Substitutions in a minibinder against an Asticcacaulis N-acetyltransferase

The target, an N-acetyltransferase from Asticcacaulis, had this sequence: MATAVIDNTAESRFELSVEGETAYADYHVIGDTLYIDYVYAPDALRGTGAAGKLMQGLVDTVSDRPQKIVPICGYAAAWLKRHRL

The 89-residue binder started as: SEFDERGRNEAELIAEFFFEMFEEGNPEEAFDFALEFFAAERRRPKNPKNAKAIVRYFIRLLEEMLPSASDEAREDIREFIRRLREEFE

Structure prediction before any mutation:
Amino acid sequence: MATAVIDNTAESRFELSVEGETAYADYHVIGDTLYIDYVYAPDALRGTGAAGKLMQGLVDTVSDRPQKIVPICGYAAAWLKRHRL
Amino acid sequence: SEFDERGRNEAELIAEFFFEMFEEGNPEEAFDFALEFFAAERRRPKNPKNAKAIVRYFIRLLEEMLPSASDEAREDIREFIRRLREEFE
């Protein structure tokens, strides 16, 4: 069973756990900008849509904040471009 | 394998994204997103030694889907592979 996307501020990454497997998006913050550095999904979560759900949860969470998102990671950049329009 | 774990992970995530869009009937959108990924990686490579290996790995994933693809999808995927080799390999 999937849990909600959470912001693990201690590790500076968003996480999505599904049945004991965790996908994550590493970030760093400078000023009011959150930089997405790397997106990872373990082999067990590949083909399940977990990375997309993780990105959507990240965007939803940050939209409640006075922060901007800048994708450093190529996957994150591609995902955001498709979904901002 | 000569490329690092991060490169493999990113190639597999882009392949998953590509497959989802392709199965939804949006092949042009899928091609555009994958091309943007590799263009961005070429402009600012995280690991230059792995850049071509990551493209080659993604091409292998595309080739593995060919037997189960429809005839129309297969033709489009083959053309896309040609473009990837030409532009990024």
């Amino acid at each position: 069973m999937a849990t909600a996307v959470i912001d693990n501020t201690a590790e500076s990454r968003f996480e999505l756990s599904v049945e004991g497997e965790t996908a994550y998006a590493d970030y760093h913050v400078i000023g009011d900008t959150l930089y997405i550095d790397y997106v990872y999904a373990p082999d067990a979560l590949r083909g399940t849509g977990a990375a997309g759900k993780l990105m959507q949860g990240l965007v939803d969470t940050v939209s409640d904040r006075p922060q901007k998102i800048v994708p450093i990671c190529g996957y994150a950049a591609a995902w955001l471009k498709r979904h901002r329009l | 394998s000569e490329f690092d774990e991060r490169g493999r992970n990113e190639a597999e995530l882009i392949a998953e994204f590509f497959f989802e869009m392709f199965e939804e009937g949006n092949p042009e959108e899928a091609f555009d997103f994958a091309l943007e990924f590799f263009a961005a990686e070429r402009r600012r490579p995280k690991n230059p030694k792995n850049a071509k290996a990551i493209v080659r790995y993604f091409i292998r994933l595309l080739e593995e889907m060919l037997p189960s693809a429809s005839d129309e999808a297969r033709e489009d995927i083959r053309e896309f592979i040609r473009r990837l080799r030409e532009e990024f390999e």

The site on the target included strand residues Tyr38 to Tyr40, a loop carrying Arg46 to Gly49, and a helix from Gly74 to Arg82. The binder's first helix reached all of these, while its second lay against the target helix. All structures and outcomes here were computed, with a model's assessment of the interface standing in for experiment. Substitutions were always in the binder, and each mutant was built on and compared with the best design so far.

The first mutant, Asn9Gly with Leu13Ala and Ile14Tyr, ranked lower. Asn9 had hydrogen-bonded to target Tyr38 and Arg46 and the backbone of Val39 and Ala41; glycine kept only a backbone bond to Ala41. Ala13 no longer reached target Val39. Tyr14 added contacts with target Gly74 and Tyr75, apparently too little to compensate.

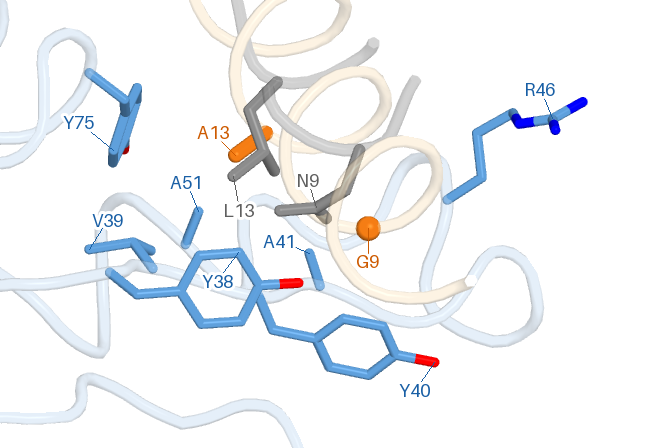
Asn9Gly and Leu13Ala near target Tyr38, Val39 and Tyr75, with old side chains gray, new ones orange and target residues blue. Here and below, any dashes link polar atoms that lie close in one sampled model; the text goes by what most predictions agree on, which may be fewer bonds.

Arg8Glu with Glu41Asn left predicted affinity about the same. Position 8 had no stable contact before or after, and Glu41 had only grazed target Gly74, so there was probably little to lose.

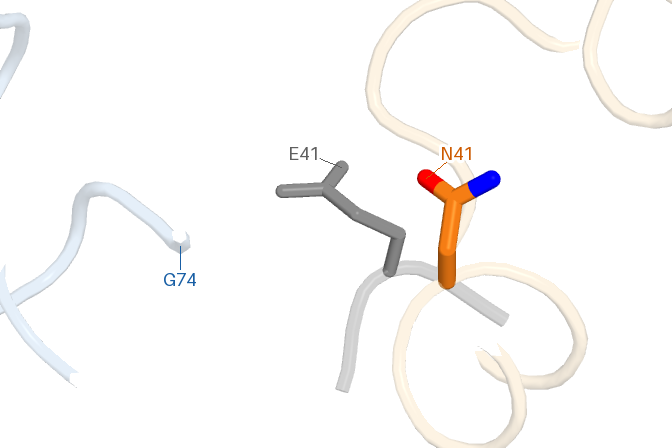
Glu41Asn near target Gly74.

Glu12Lys, Glu29Lys, Glu41Tyr and Lys46Glu together also scored level. Lys12 traded a salt bridge with target Arg46 for one with neighbouring Asp43, so either charge found a partner there. Lys29 gave up the bridge to target Arg82, and positions 41 and 46 made no lasting contact.

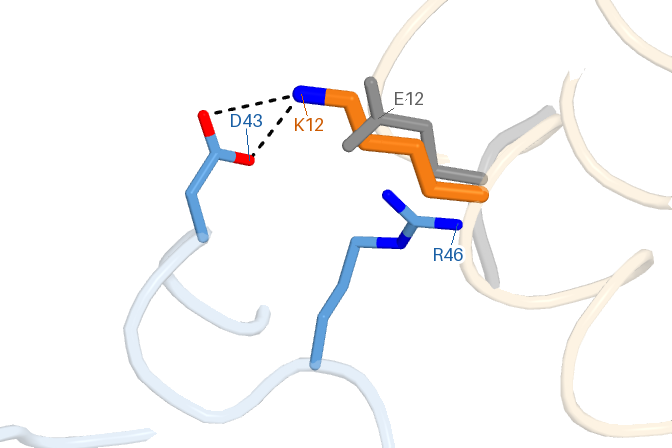
Glu12Lys beside target Asp43 and Arg46.

Combining Glu12Asp, Glu16Asp and Glu29Lys was predicted to impair binding. Asp12 preserved the bridge to target Arg46, and Lys29 had appeared in a neutral mutant, which pointed toward position 16. Glu16 had hydrogen-bonded to the backbone of target Gly47, Thr48 and Gly49, whereas the shorter aspartate reached only Gly47.

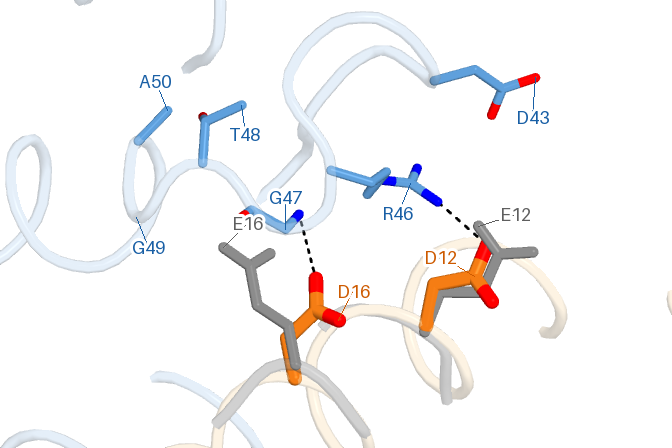
Glu16Asp and Glu12Asp beside target Arg46 to Gly49.

With Arg8Asp and Phe37Leu, predicted affinity fell sharply, and the model could not place the binder reliably. Phe37 had rested on target Gly74 and Tyr75. Glycine leaves a flat surface suited to a ring, and position 8 had already tolerated an acid, so losing the ring was the likelier cause.

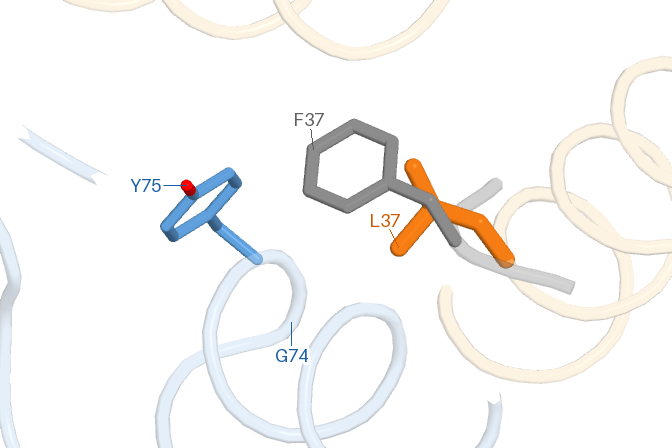
Phe37Leu, overlaid on the earlier design's pose, beside target Gly74 and Tyr75.

Asn26Glu with Phe33Ile ranked far higher and became the best design so far. Asn26 had made no regular contact, but Glu26 formed a salt bridge with target Arg82. Ile33 retained the packing against target Ala78 and Arg82 and added Lys81. Both charge pairing and a closer fit along the helix may have helped, though their effects were not separated.

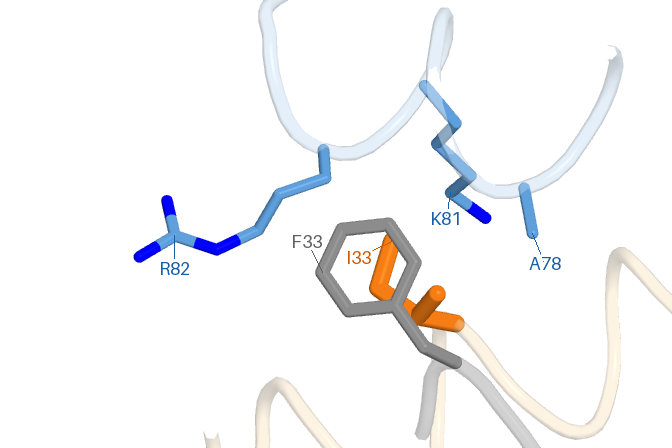
Phe33Ile against target Ala78, Lys81 and Arg82.

The mutant carrying Glu24Arg and Phe37Arg was far inferior by the score. Arg24 put a positive charge near target Arg82, where repulsion would be expected. Arg37 still touched target Gly74 but lost Tyr75, a flexible charged chain replacing the flat ring.

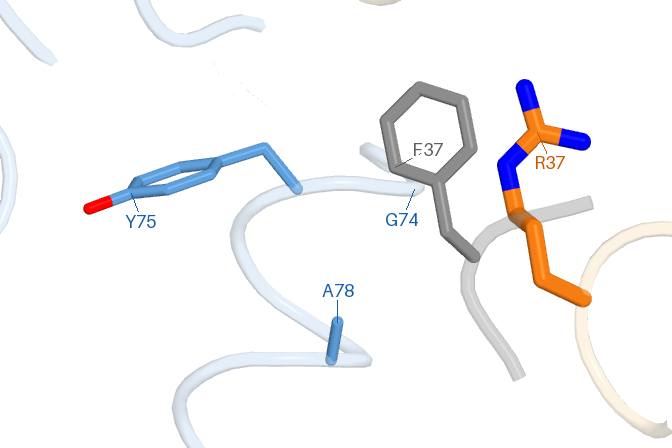
Phe37Arg near target Gly74, Tyr75 and Ala78.

Glu5Leu, Asn9Trp and Glu36Ile made binding much less likely, by the model. Trp9 lay against target Tyr40 and Asp43 without any of the asparagine's hydrogen bonds. Ile36 kept its packing but could not form a salt bridge with target Lys81. Position 5 had contributed little contact, so the lost polar interactions seemed the main cost.

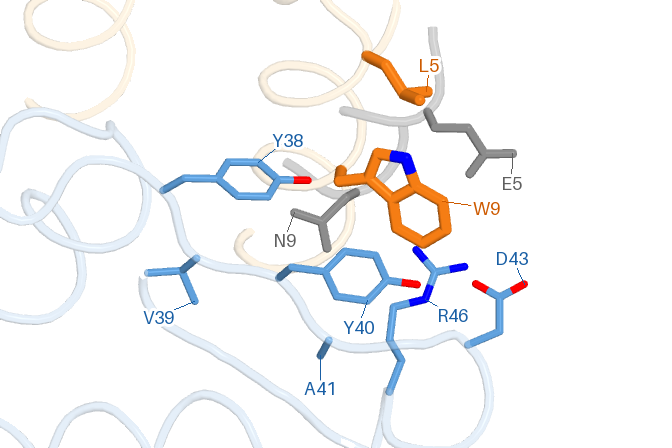
Asn9Trp and Glu5Leu near target Tyr38, Tyr40 and Asp43.

Arg6Ile, Asn9Trp, Glu10Val and Phe37His together ranked far lower, with no dependable model of the complex. Arg6 and Glu10 had leaned on target Tyr38, and the mutant also removed Asn9's amide and Phe37's nonpolar ring. No single cause could be assigned.

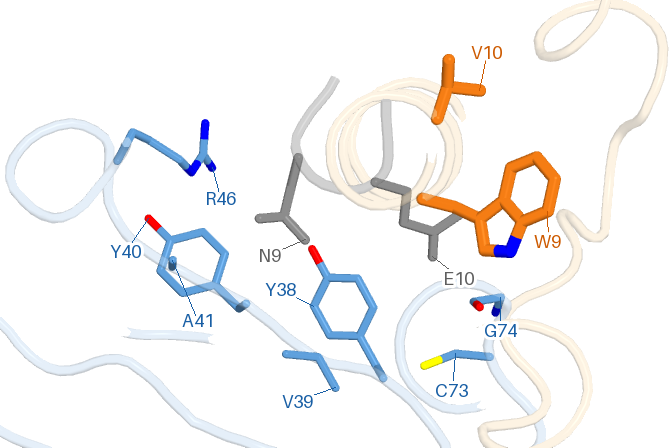
Asn9Trp and Glu10Val, overlaid on the earlier design's pose, near target Tyr38, Tyr40 and Gly74.

Glu10Thr, Glu12Asp and Glu89Leu made no appreciable difference to the ranking. Thr10 largely withdrew from target Tyr38, while Asp12 maintained the bridge to target Arg46 and was no longer close to Asp43. Position 89 stayed off the interface.

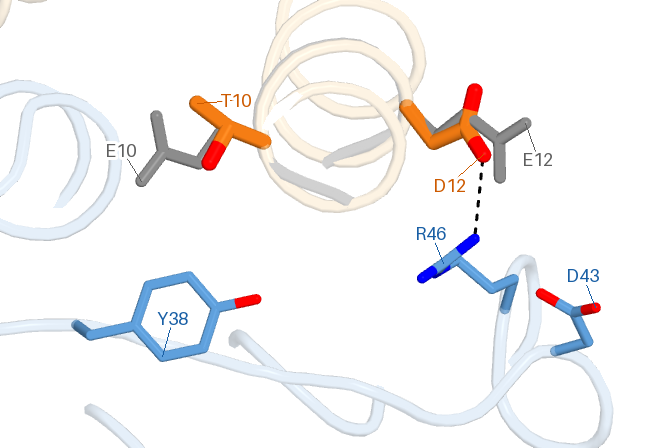
Glu12Asp and Glu10Thr near target Tyr38, Asp43 and Arg46.

Glu10Thr, Phe17Leu and Ala40Asp were predicted to improve binding, and all were carried forward. Thr10 now touched target Gly74 instead of Tyr38. Leu17 gave up target Tyr75 but kept Ala78, Trp79 and Arg82, and Asp40 lost the alanine's faint contacts. Since Thr10 had appeared in a neutral mutant, the gain may have come from position 17 or 40, though the contacts did not explain it.

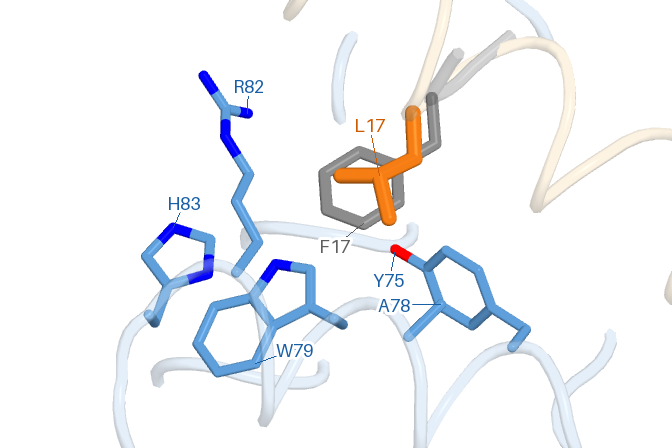
Phe17Leu among target Tyr75, Ala78, Trp79 and Arg82.

Predicted affinity dropped steeply with Glu16Met, Glu24Lys, Glu26Pro and Glu36Arg, and the model found no trustworthy binding position. These glutamates had engaged, respectively, the target's Gly47 backbone, Arg82, Arg82 again and Lys81. Removing those acids while placing bases opposite bases plausibly destroyed the charge match.

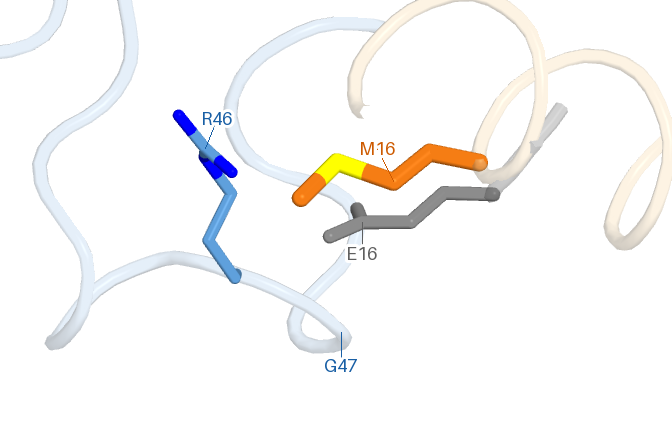
Glu16Met, overlaid on the earlier design's pose, beside target Arg46 and Gly47.

A mutant with Arg6Val, Asn9Phe and Arg43Leu was inferior by the score. Val6 still met target Tyr38, but Phe9 only rested on target Tyr40, without hydrogen bonds. Leu43 lost the arginine's bonds to the backbone of target Pro71 and Ile72, which a hydrocarbon side chain cannot make.

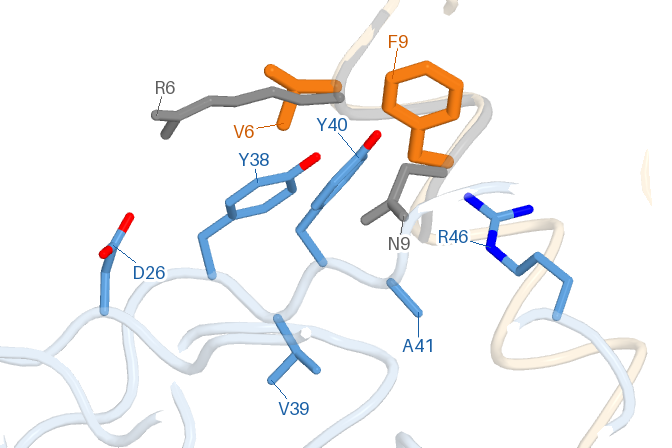
Asn9Phe and Arg6Val near target Tyr38 and Tyr40.

Thr10Glu, Glu12Asp, Glu36Asp and Lys52Arg ranked lower. Glu10 gained hydrogen bonds to the backbone of target Gly74 and Tyr75, Asp12 held its bridge, and position 52 remained out of contact. Asp36 still paired with target Lys81 but no longer packed against it. That loss, and lost packing by binder Asn9, Leu13 and Ile14, may have outweighed the new bonds.

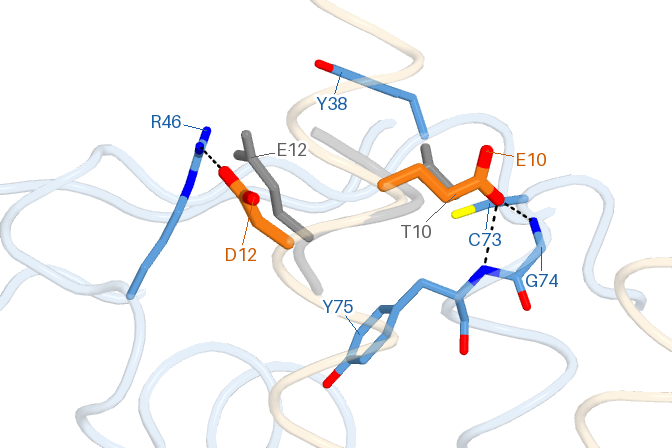
Thr10Glu and Glu12Asp near target Arg46, Gly74 and Tyr75.

The model judged Glu12Met, Leu13Val, Glu16Asp and Glu26Asp far less likely to bind. Met12 had no charge to offer target Arg46, the shorter Val13 lost target Val39 and Arg46, and Asp16 stopped packing on Arg46. Asp26 kept its bridge to target Arg82, suggesting that the damage lay along the binder's first helix.

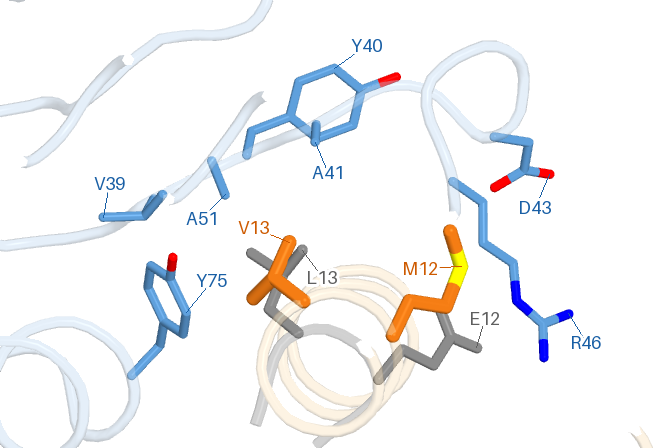
Leu13Val and Glu12Met near target Val39, Asp43, Arg46 and Tyr75.

Predicted affinity fell with Asn9Leu, Glu12Asp, Met21Tyr and Arg43Met. Asp12 and Tyr21 kept their partners, target Arg46 and Arg82. Leucine is close to asparagine in size, yet Leu9 merely touched target Tyr40, suggesting that this position needed polarity as well as fit. Met43 exchanged backbone hydrogen bonds for packing on target Ile72, Cys73 and Gly74.

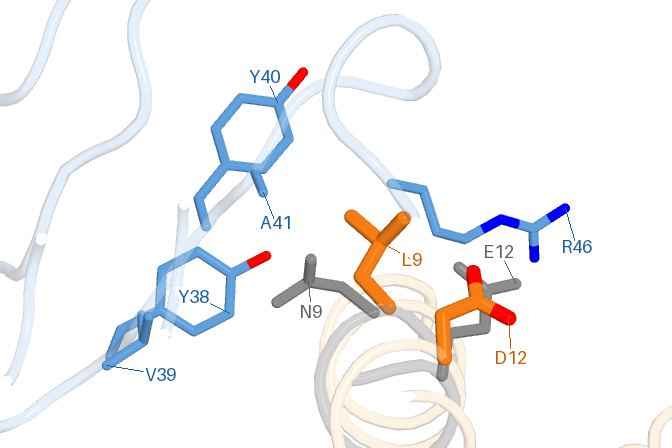
Asn9Leu and Glu12Asp near target Tyr38, Tyr40 and Arg46.

Glu12Asp, Glu29Asp, Phe58Val and Asp71Pro were superior by the score and were kept. Asp12 made the same contacts as the glutamate, Asp29 only brushed target Arg84, and positions 58 and 71 lay off the interface. Binder Asn9 regained its bond to the target Ala41 backbone, while Thr10 and Ile14 lost packing. The contacts offered no clear explanation, and an indirect effect through the binder's fold was possible.

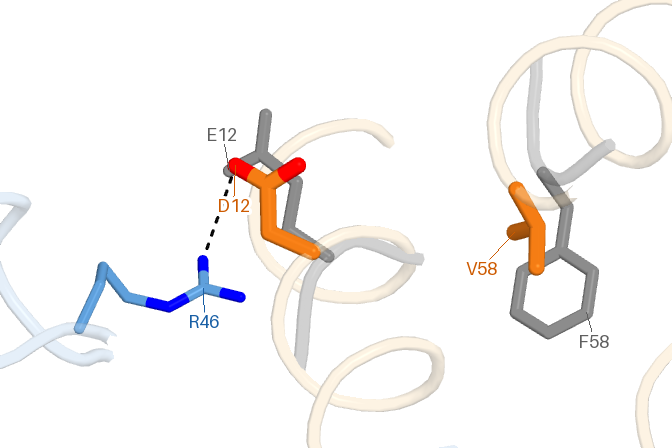
Glu12Asp and Phe58Val, shown with target Arg46.

This mutant was the best overall, ranking far above the start with a confidently predicted interface. It carried Glu10Thr, Glu12Asp, Phe17Leu, Asn26Glu, Glu29Asp, Phe33Ile, Ala40Asp, Phe58Val and Asp71Pro, giving: SEFDERGRNTADLIAELFFEMFEEGEPEDAFDIALEFFADERRRPKNPKNAKAIVRYVIRLLEEMLPSASPEAREDIREFIRRLREEFE

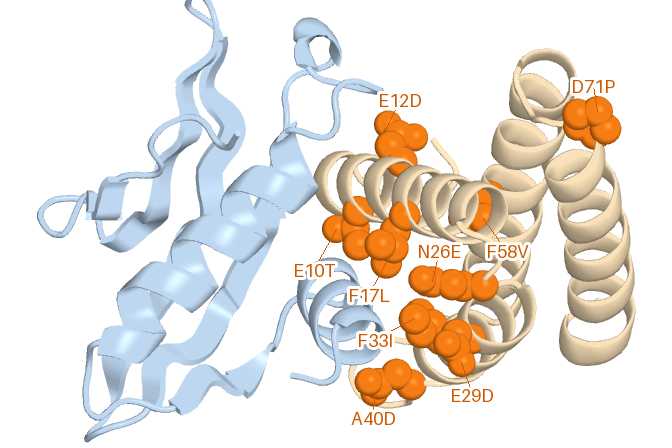
The final complex, with the target pale blue, the binder pale orange and side chains that differ from the start as orange spheres.

For this target, the predictions favored a binder with asparagine at position 9, hydrogen-bonding to the target strand, and glutamate at 16, reaching the Gly47 loop. They favored acids opposite the target's bases: Asp12 by Arg46, Glu36 by Lys81, and Glu20, Glu24 and Glu26 around Arg82. Binder Leu13, Leu17 and Ile33 supplied aliphatic packing, Phe37 covered target Gly74, and Arg43 bonded to the target Ile72 backbone. Although substitutions were always tested in groups, the pattern argued against replacing Asn9, Phe37 or Arg43, shortening Leu13, Glu16 or Glu36, or putting positive charge at binder positions 24 and 36.